User: The surface this antibody Fv covers on the Clostridiaceae cell division protein ZapB consists of two helical stretches and the loop between them. What holds the pair together?

Target: MIKVCEKEKLIEELQKVKHRIQILDMIEERLLKMRELAVKAAEYELSKLERDEIGRSIQQLQQEIMLLEKENTEVQ

Starting Fv: VH: EVQLVESGGGLVQPGGSLRLSCAASGFTIEDFHMHWVRQAPGKGLEWVAYIDPSGDKTDYADSVKGRFTISADTSKNTAYLQMNSLRAEDTAVYYCSRFLIDPSLLPDGFYWGQGTLVTVSS VL: DIQMTQSPSSLSASVGDRVTITCRASQAIDDRLAWYQQKPGKAPKLLIYAASNLQSGVPSRFSGSGSGTDFTLTISSLQPEDFATYYCQSLNRRTTFGQGTKVEIK

Structure prediction before any mutation:
């Protein structure tokens, strides 16, 4: 009885850890994309509209990371 | 609809001058790099010049540097190619073109005009 | 400047043949390459952008591959309307074109 309750609590904690790992992976993916875009902006000789699109994409990725960071805190 | 229309081609004597125009519609030339590309009769495509109107940046092929000047009038949405000290080897169809450096960033980035013929002959 | 070396300079083929054209850049250009088709008296027509992306309205028998310095245009089954000259282009400020490949009827 008590050991079954402890097993279910441990399973719940494992699911929380798995969820936090998923959130961190999603953050990492976005950071890697932002780095790729920043490298293009620095190394490619882009047109104005191409540079503006990079700027918009970086801003969107930053917003997504902020939301993911909030979600990660709430899981804890 | 995006369109590029070249004009100003014709027959000119060696050493003469000619000014080509590329009138753009359906987009703002300040947002893109604008290019001139030429093709001599029976030959391949040769890039001539580019302009980034947003930053007043220009560059030229070595074969025309010092003789040709690319410019843009953003109020008329038109790019120009001033050609001076023309030579027989400058005889070609001159195309105005818009293309992207990284076409993965934006859709629908490539357009060419129909070309204007420049003939440099005695 | 980037030099684009295209091969072969010409080829003869029959309707239904698989045709492969190659383009080599003198410097790595990632996927910043376009392929064009040109018929006499016409402006070049974009086929492939960013090395492998098929332009809208271009038949699916055209495909592009490669990255870095070595790029390939493939026509899986040549059609009568595909007899033309093909060019590769580096997508950079000082853009350059390959010398062209003329595809002719065998």
């Amino acid at each position: 009885m008590i050991k079954v309750c402890e097993k279910e609590k441990l399973i719940e904690e494992l699911q929380k850890v798995k969820h936090r790992i998923q959130i961190l992976d999603m953050i990492e993916e976005r950071l890697l994309k932002m780095r790729e875009l920043a490298v293009k902006a620095a190394e490619y000789e882009l047109s104005k509209l191409e540079r503006d699109e990079i700027g918009r994409s970086i801003q969107q990725l930053q917003q997504e990371i902020m939301l993911l960071e909030k979600e990660n805190t709430e899981v804890q | 609809e995006v369109q590029l229309v070249e004009s100003g081609g014709g027959l000119v004597q060696p050493g003469g001058s000619l000014r080509l125009s590329c009138a753009a519609s359906g987009f703002t030339i300040e947002d893109f790099h604008m290019h001139w590309v030429r093709q001599a009769p029976g030959k391949g495509l040769e890039w001539v010049a580019y302009i980034d109107p947003s930053g007043d940046k220009t560059d030229y092929a070595d074969s025309v540097k010092g003789r040709f000047t690319i410019s843009a009038d953003t109020s008329k949405n038109t790019a120009y190619l001033q050609m001076n000290s023309l030579r027989a080897e400058d005889t070609a169809v001159y195309y105005c073109s818009r293309f992207l450096i990284d076409p993965s960033l934006l859709p629908d980035g490539f357009y060419w005009g129909q070309g204007t013929l420049v003939t440099v002959s005695s | 400047d980037i030099q684009m070396t295209q091969s072969p300079s010409s080829l003869s083929a029959s309707v239904g043949d698989r045709v492969t054209i190659t383009c080599r850049a003198s410097q790595a250009i990632d996927d910043r390459l376009a392929w064009y088709q040109q018929k006499p008296g016409k402006a070049p027509k974009l086929l492939i952008y960013a090395a492998s992306n098929l332009q809208s309205g271009v038949p699916s028998r055209f495909s592009g591959s490669g990255s870095g310095t070595d790029f390939t245009l493939t026509i899986s089954s040549l059609q009568p309307e595909d007899f033309a000259t093909y060019y590769c282009q580096s997508l950079n400020r000082r853009t350059t074109f390959g010398q062209g490949t003329k595809v002719e009827i065998k």

Model: Every structure and binding outcome here is a computational estimate, with no measurement behind it. HC and LC mark the binder's heavy and light chains, each numbered sequentially rather than by an antibody scheme. HC CDR1 lies along target L46 to L49, HC CDR3 reaches both helices, and the LC meets target Y44 and E45 in the loop.

User: What happens with HC H33→L and HC S104→Y?

Model: The predicted effect is strongly negative. HC H33 originally hydrogen-bonds to the backbone of target L46 and rests against L46 and S47, while HC S104 only grazes target K40. The mutant cannot be placed reliably on the target. Leucine cannot make histidine's side-chain hydrogen bond, but this pair does not separate the two replacements.

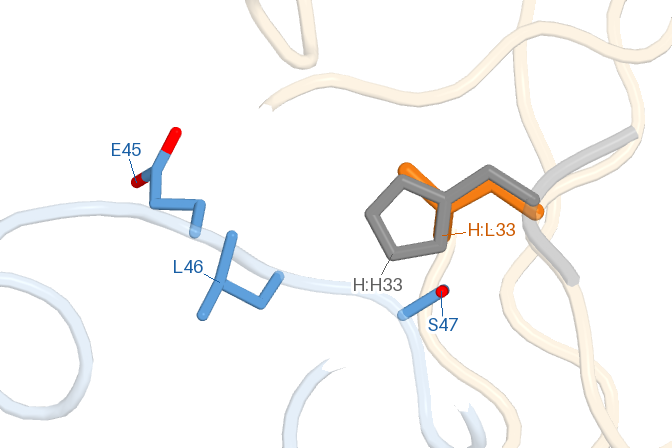
HC H33→L overlaid on the earlier pose near target E45, L46 and S47, with the old side chain gray, the new one orange and target residues blue. Here and below, any dashes link polar atoms that lie close in one sampled model; the text goes by what most predictions agree on, which may be fewer bonds.

User: What about LC R93→T?

Model: Its predicted effect is positive, and this mutant becomes the running best. The CDR3 arginine forms a salt bridge with target E45; threonine stays against that glutamate and hydrogen-bonds to it instead. A short polar group may fit here better than a long, flexible charged one.

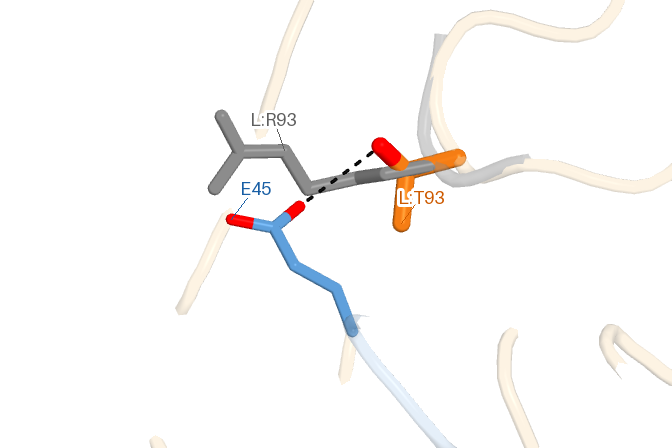
LC R93→T beside target E45.

User: And LC T93→K?

Model: The predicted effect is negative, so threonine stays. Lysine trades the hydrogen bond to target E45 for a salt bridge. Both lysine and arginine trail threonine, suggesting that fit matters more here than opposite charge.

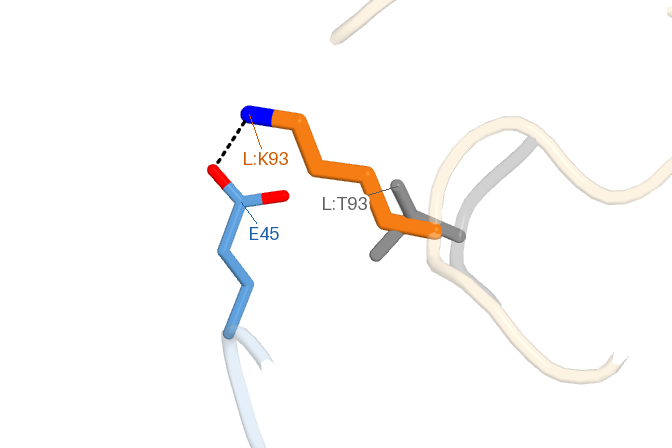
LC T93→K beside target E45.

User: How does HC D102→P fare?

Model: It has a negative predicted effect. This CDR3 aspartate lies against target K40 and Y44, pairs with the charge of K40, and makes a backbone hydrogen bond to target E50. Proline only brushes Y44. The binder shifts, losing the HC H33 bond to target L46 and the links from HC D52 and S54 to target R51. Proline's rigid ring and missing backbone NH probably suit this position poorly.

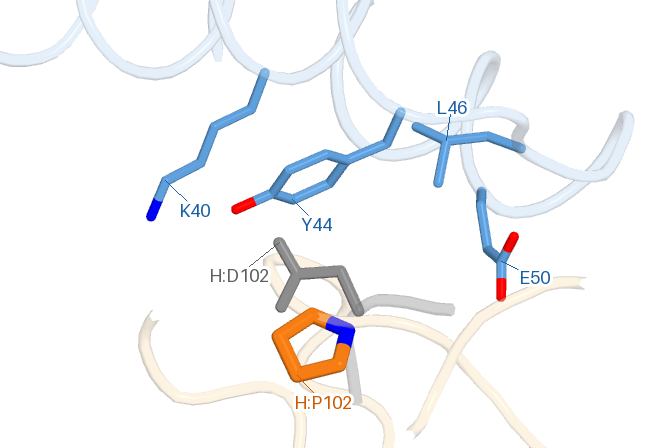
HC D102→P with target K40, Y44, L46 and E50.

User: What about HC E30→Y, L100→V, L105→I and L106→Q together?

Model: Their predicted effect is strongly negative, and no dependable complex emerges. In the running best, HC E30 hardly reaches target K48, while the three CDR3 leucines together cover target L49, E50, E53 and I54. Reshaping that nonpolar patch and adding a polar glutamine may spoil its fit, though no single replacement can be blamed.

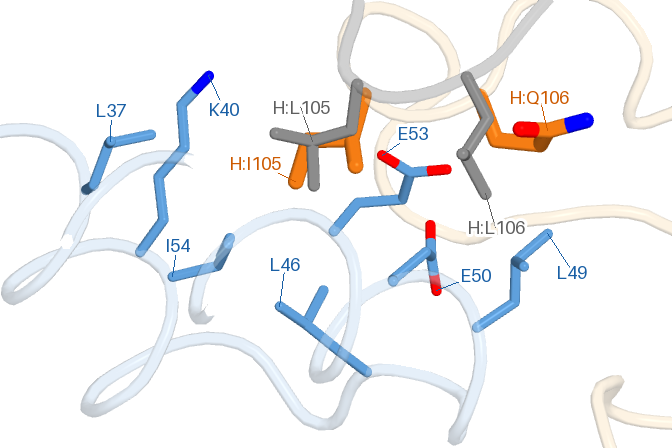
HC L105→I and L106→Q with target residues including L49, E50, E53 and I54.

User: What do HC F32→I and HC D102→Y do?

Model: The predicted effect is positive, and both enter the running best. HC I32 touches target L49, as phenylalanine does. HC Y102 gives up the salt bridge to target K40 but keeps the backbone bond to E50, and its ring spreads over target L37, K40, Y44, L46 and I54.

HC D31 also gains a backbone bond with target K48, while HC H33 loses its bond to target L46 and HC D52 its salt bridge to target R51. Broader nonpolar coverage by tyrosine is a plausible reason for the gain, although the isoleucine may contribute.

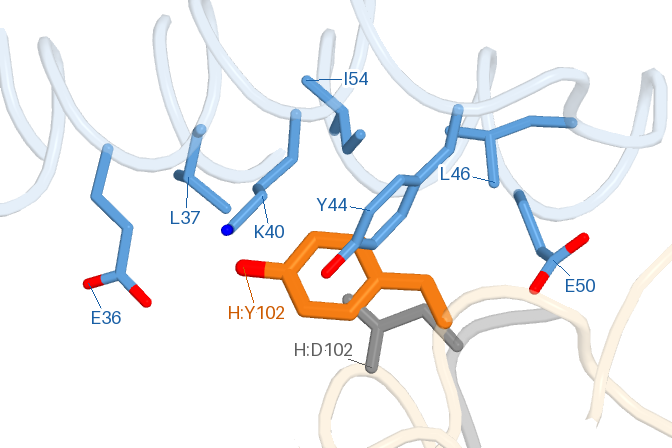
HC D102→Y among target E36, L37, K40, Y44, L46, E50 and I54.

User: How about HC S54→D, Y102→D, L105→I and L106→A?

Model: This mutant's predicted effect is strongly negative. Salt bridges form from HC D54 to target R51 and from HC D102 to target K40, and HC I105 adds contact with target L46. However, HC position 102 lets go of target L37, L46 and I54, while HC A106 loses target L49 and scarcely reaches E53. The new charge pairs apparently cannot make up for the lost packing.

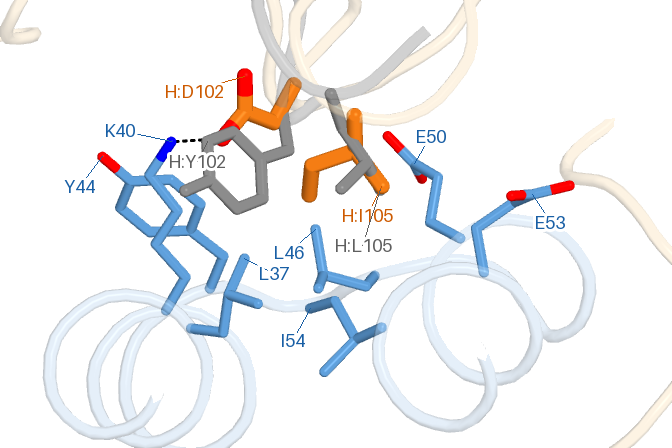
HC Y102→D and L105→I with target residues including L37, K40, L46 and I54.

User: And HC Y102→G alone?

Model: The predicted effect is strongly negative, with no trustworthy placement of the binder. Glycine removes the ring that spans target L37, K40, Y44, L46 and I54. It may also loosen the backbone that bonds to target E50.

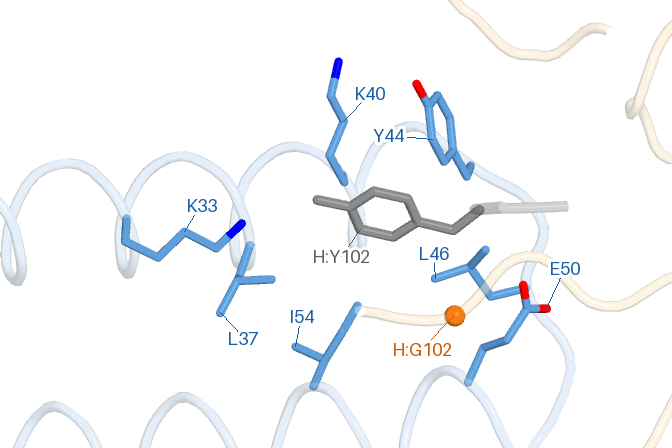
HC Y102→G overlaid on the earlier pose near target L37, K40, Y44, L46 and I54.

User: What does HC D31→H do?

Model: It has a strongly negative predicted effect. This CDR1 aspartate makes backbone-to-backbone hydrogen bonds with target K48 and L49, plus a salt bridge with K48. The mutant's docking is too uncertain to read, but a bulkier ring without negative charge plausibly sits less well beside that lysine.

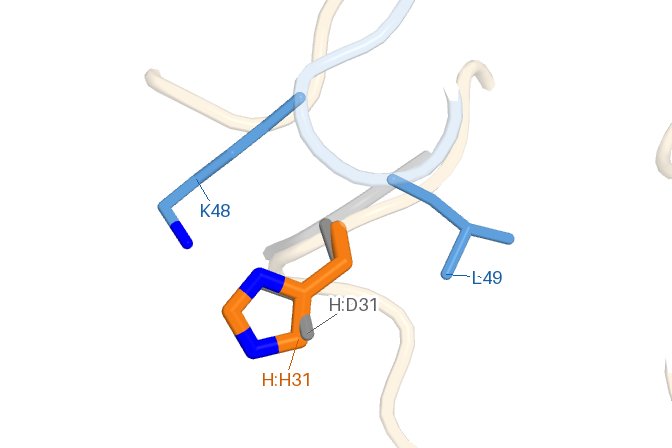
HC D31→H overlaid on the earlier pose beside target K48 and L49.

User: And HC D31→T?

Model: The predicted effect is again strongly negative. Threonine preserves the backbone bonds to target K48 and L49 but loses the salt bridge, and HC Y102 slips off target L46. Backbone pairing alone seems insufficient, which points to a role for the aspartate side chain.

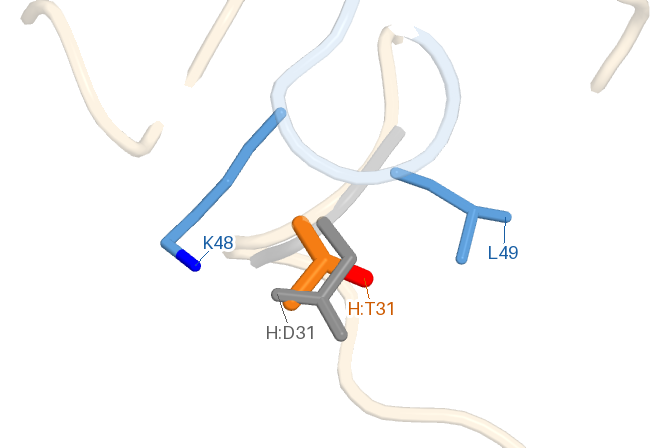
HC D31→T beside target K48 and L49.

User: What about HC D52→L, L100→P and S104→T with LC N92→T?

Model: Together they have a positive predicted effect, and all four join the running best. HC D52 has no stable contact at this stage, whereas leucine at this CDR2 position rests against target S47. HC P100 touches target E50 less than leucine does. HC 104 and LC 92 have no lasting target contact before or after.

Elsewhere, HC Y102 gains a hydrogen bond to target E36 and leaves L46, HC D31 settles against target K48 and L49, and HC K57 loses a salt bridge with target E45. The new leucine contact or a stiffer CDR3 could help, but their contributions are not separated.

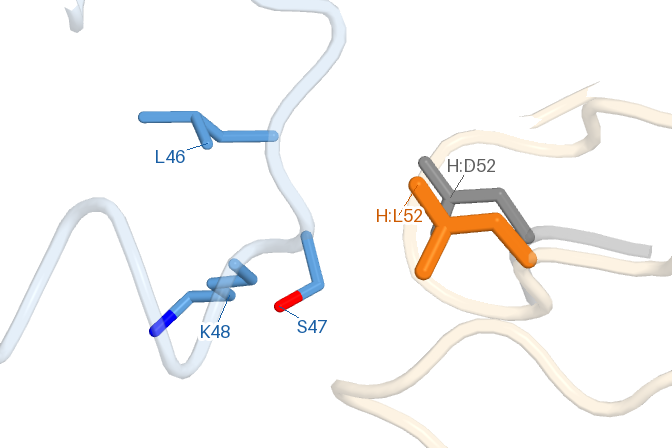
HC D52→L near target L46, S47 and K48.

User: How does HC R98→K fare?

Model: The predicted effect is strongly negative, and the mutant has no reliable bound arrangement. HC R98 only skims target L49, and lysine keeps its charge, so the contacts do not explain this. The arginine might support the shape of CDR3 from its base.

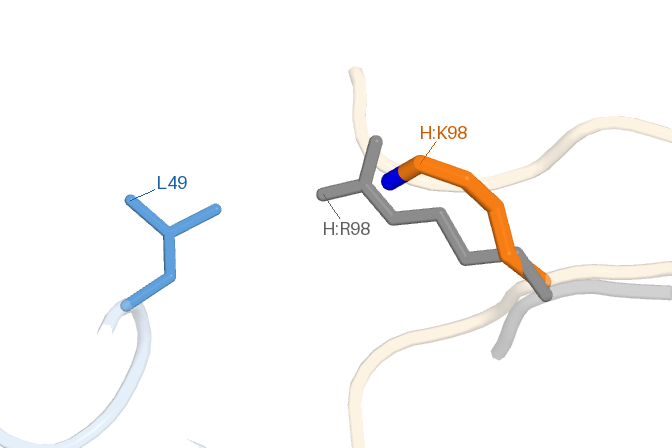
HC R98→K near target L49.

User: What happens with HC S54→N and I101→P?

Model: A strongly negative effect is predicted. HC I101 lies along target Y44, E45 and L46 and bonds through its backbone to E50. Proline touches L46 and E50 but loses Y44, E45 and that bond, consistent with its lack of an NH. HC N54 retains little of serine's contact with target K48, and HC D31 loses its backbone bond to that lysine. Either replacement could contribute.

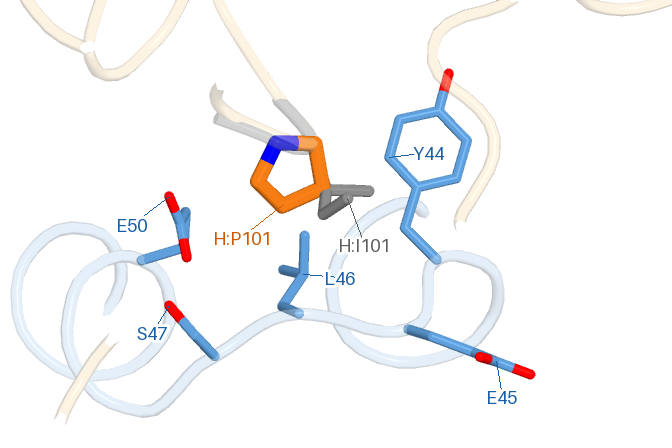
HC I101→P with target Y44, E45, L46, S47 and E50.

User: And HC D31→F with HC R98→H?

Model: The pair's predicted effect is strongly negative, leaving no credible complex. In the running best, HC D31 nestles against target K48 and L49 and bonds to their backbones, though it now lacks the salt bridge and sits near the like charge of target D52. HC R98 just brushes target L49. Both positions tolerate earlier single replacements poorly, so either may be responsible.

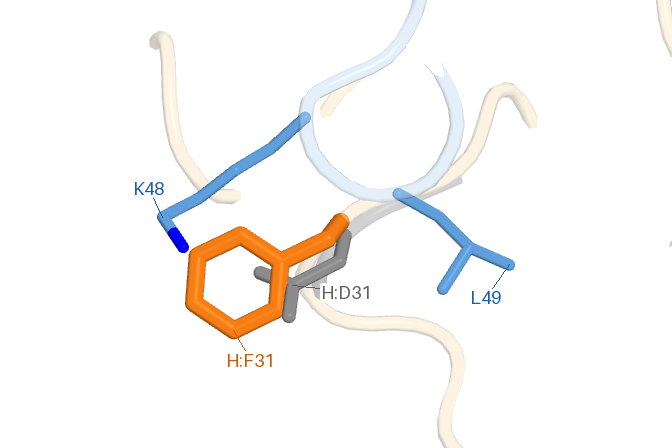
HC D31→F overlaid on the earlier pose beside target K48 and L49.

User: What about HC H33→L by itself?

Model: The predicted effect is strongly negative, and the binder's position becomes uncertain. By now HC H33 rests against target L46 and S47 without its original hydrogen bond, so losing that bond cannot be the explanation here. Its flat, polar ring may fit the target loop in a way that branched leucine cannot.

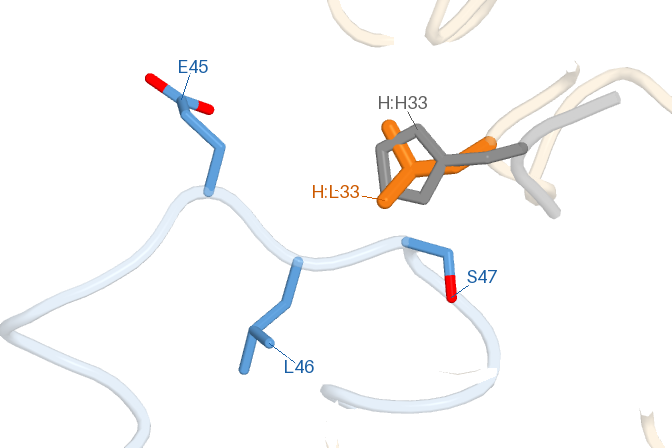
HC H33→L near target E45, L46 and S47.

User: What does HC Y102→S do?

Model: Here the predicted effect is negative. Serine keeps the backbone bond to target E50 and the contact with Y44, and it hydrogen-bonds to target K40. It loses target L37, I54 and the bond to E36, while LC D30 loses its salt bridge with K40. A small polar side chain seems only a partial substitute for a ring that reaches both helices.

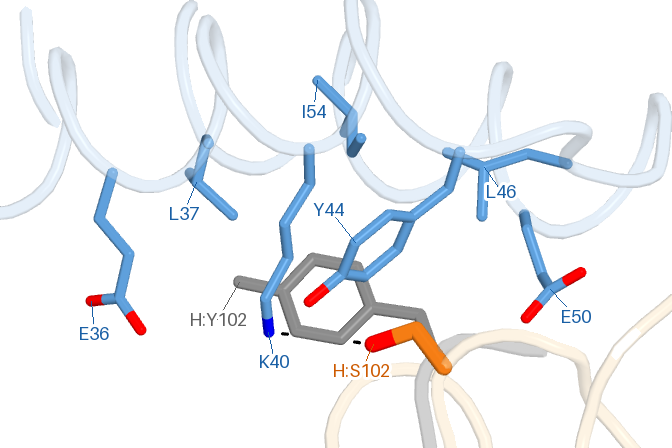
HC Y102→S with target E36, L37, K40, Y44, L46, E50 and I54.

User: How about HC P100→L with LC T93→I?

Model: Their predicted effect is strongly negative. HC L100 regains contact with target E50, while LC I93 stays against target E45 but cannot hydrogen-bond to it. HC Y102 also loses its bond to target E36, HC S54 its contact with target K48, and HC L105 its contact with target E50. The missing hydroxyl, a rearranged HC CDR3 or both may account for the drop.

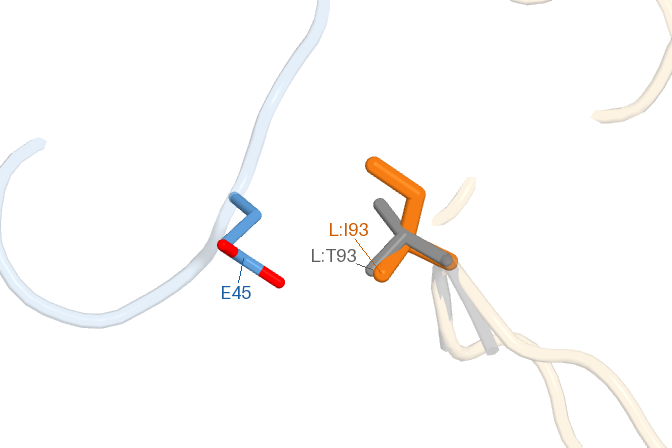
LC T93→I beside target E45.

User: And HC L106→Y?

Model: The predicted effect is negative. Leucine sits against target L49, E50 and E53, whereas tyrosine keeps only L49. The larger, flatter side chain probably fits this part of the helix less snugly.

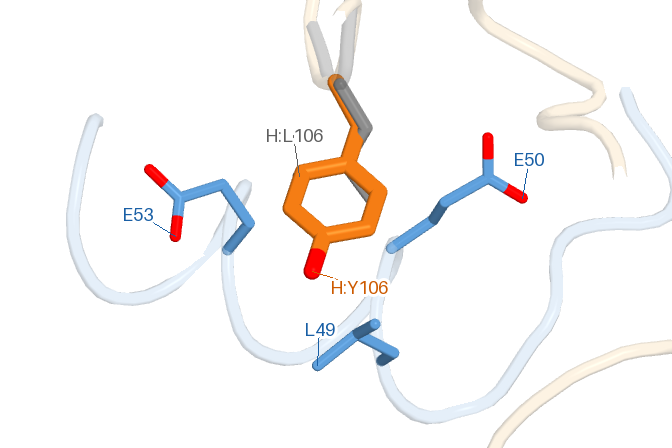
HC L106→Y near target L49, E50 and E53.

User: Which design comes out best overall?

Model: It is the one carrying HC F32→I, D52→L, L100→P, D102→Y and S104→T with LC N92→T and R93→T. Against the start, the predicted effect is strongly positive, and the interface is modelled with confidence.

Its sequences: VH: EVQLVESGGGLVQPGGSLRLSCAASGFTIEDIHMHWVRQAPGKGLEWVAYILPSGDKTDYADSVKGRFTISADTSKNTAYLQMNSLRAEDTAVYYCSRFPIYPTLLPDGFYWGQGTLVTVSS VL: DIQMTQSPSSLSASVGDRVTITCRASQAIDDRLAWYQQKPGKAPKLLIYAASNLQSGVPSRFSGSGSGTDFTLTISSLQPEDFATYYCQSLTTRTTFGQGTKVEIK

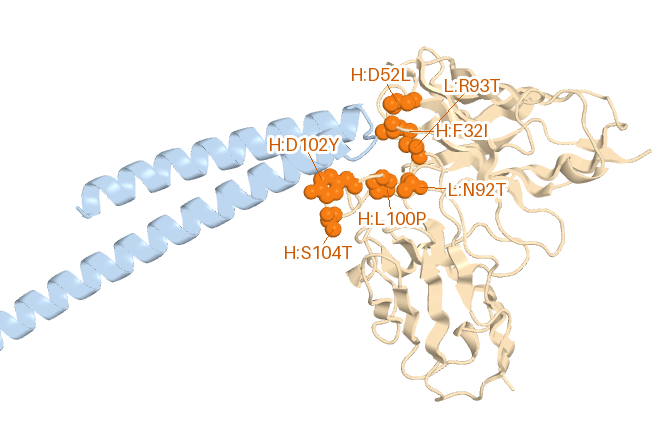
The whole final complex, with the target pale blue, the binder pale orange and side chains that differ from the start as orange spheres.

User: What does this target want from a binder?

Model: The predictions favor tyrosine at HC 102, with its ring across target L37, K40, Y44 and I54 and a hydrogen bond to target E36. Around it they favor aliphatic side chains: HC I101 along the target loop, and HC L105 and L106 on the helix from target L49 to I54. The backbones of HC 101 and 102 should stay free to bond with target E50.

In and beside the target loop, they favor aspartate at HC 31 against target K48 and L49, histidine at HC 33 against target L46 and S47, and a short hydrogen-bonding threonine at LC 93 against target E45. HC R98 is worth keeping despite its slight contact. HC I32, L52 and P100 are supported only in combination with other replacements.

The predictions argue against proline or small residues at HC 102, tyrosine at HC 106, long cationic side chains at LC 93 and, less certainly, proline at HC 101. They also discourage giving up close packing for extra salt bridges.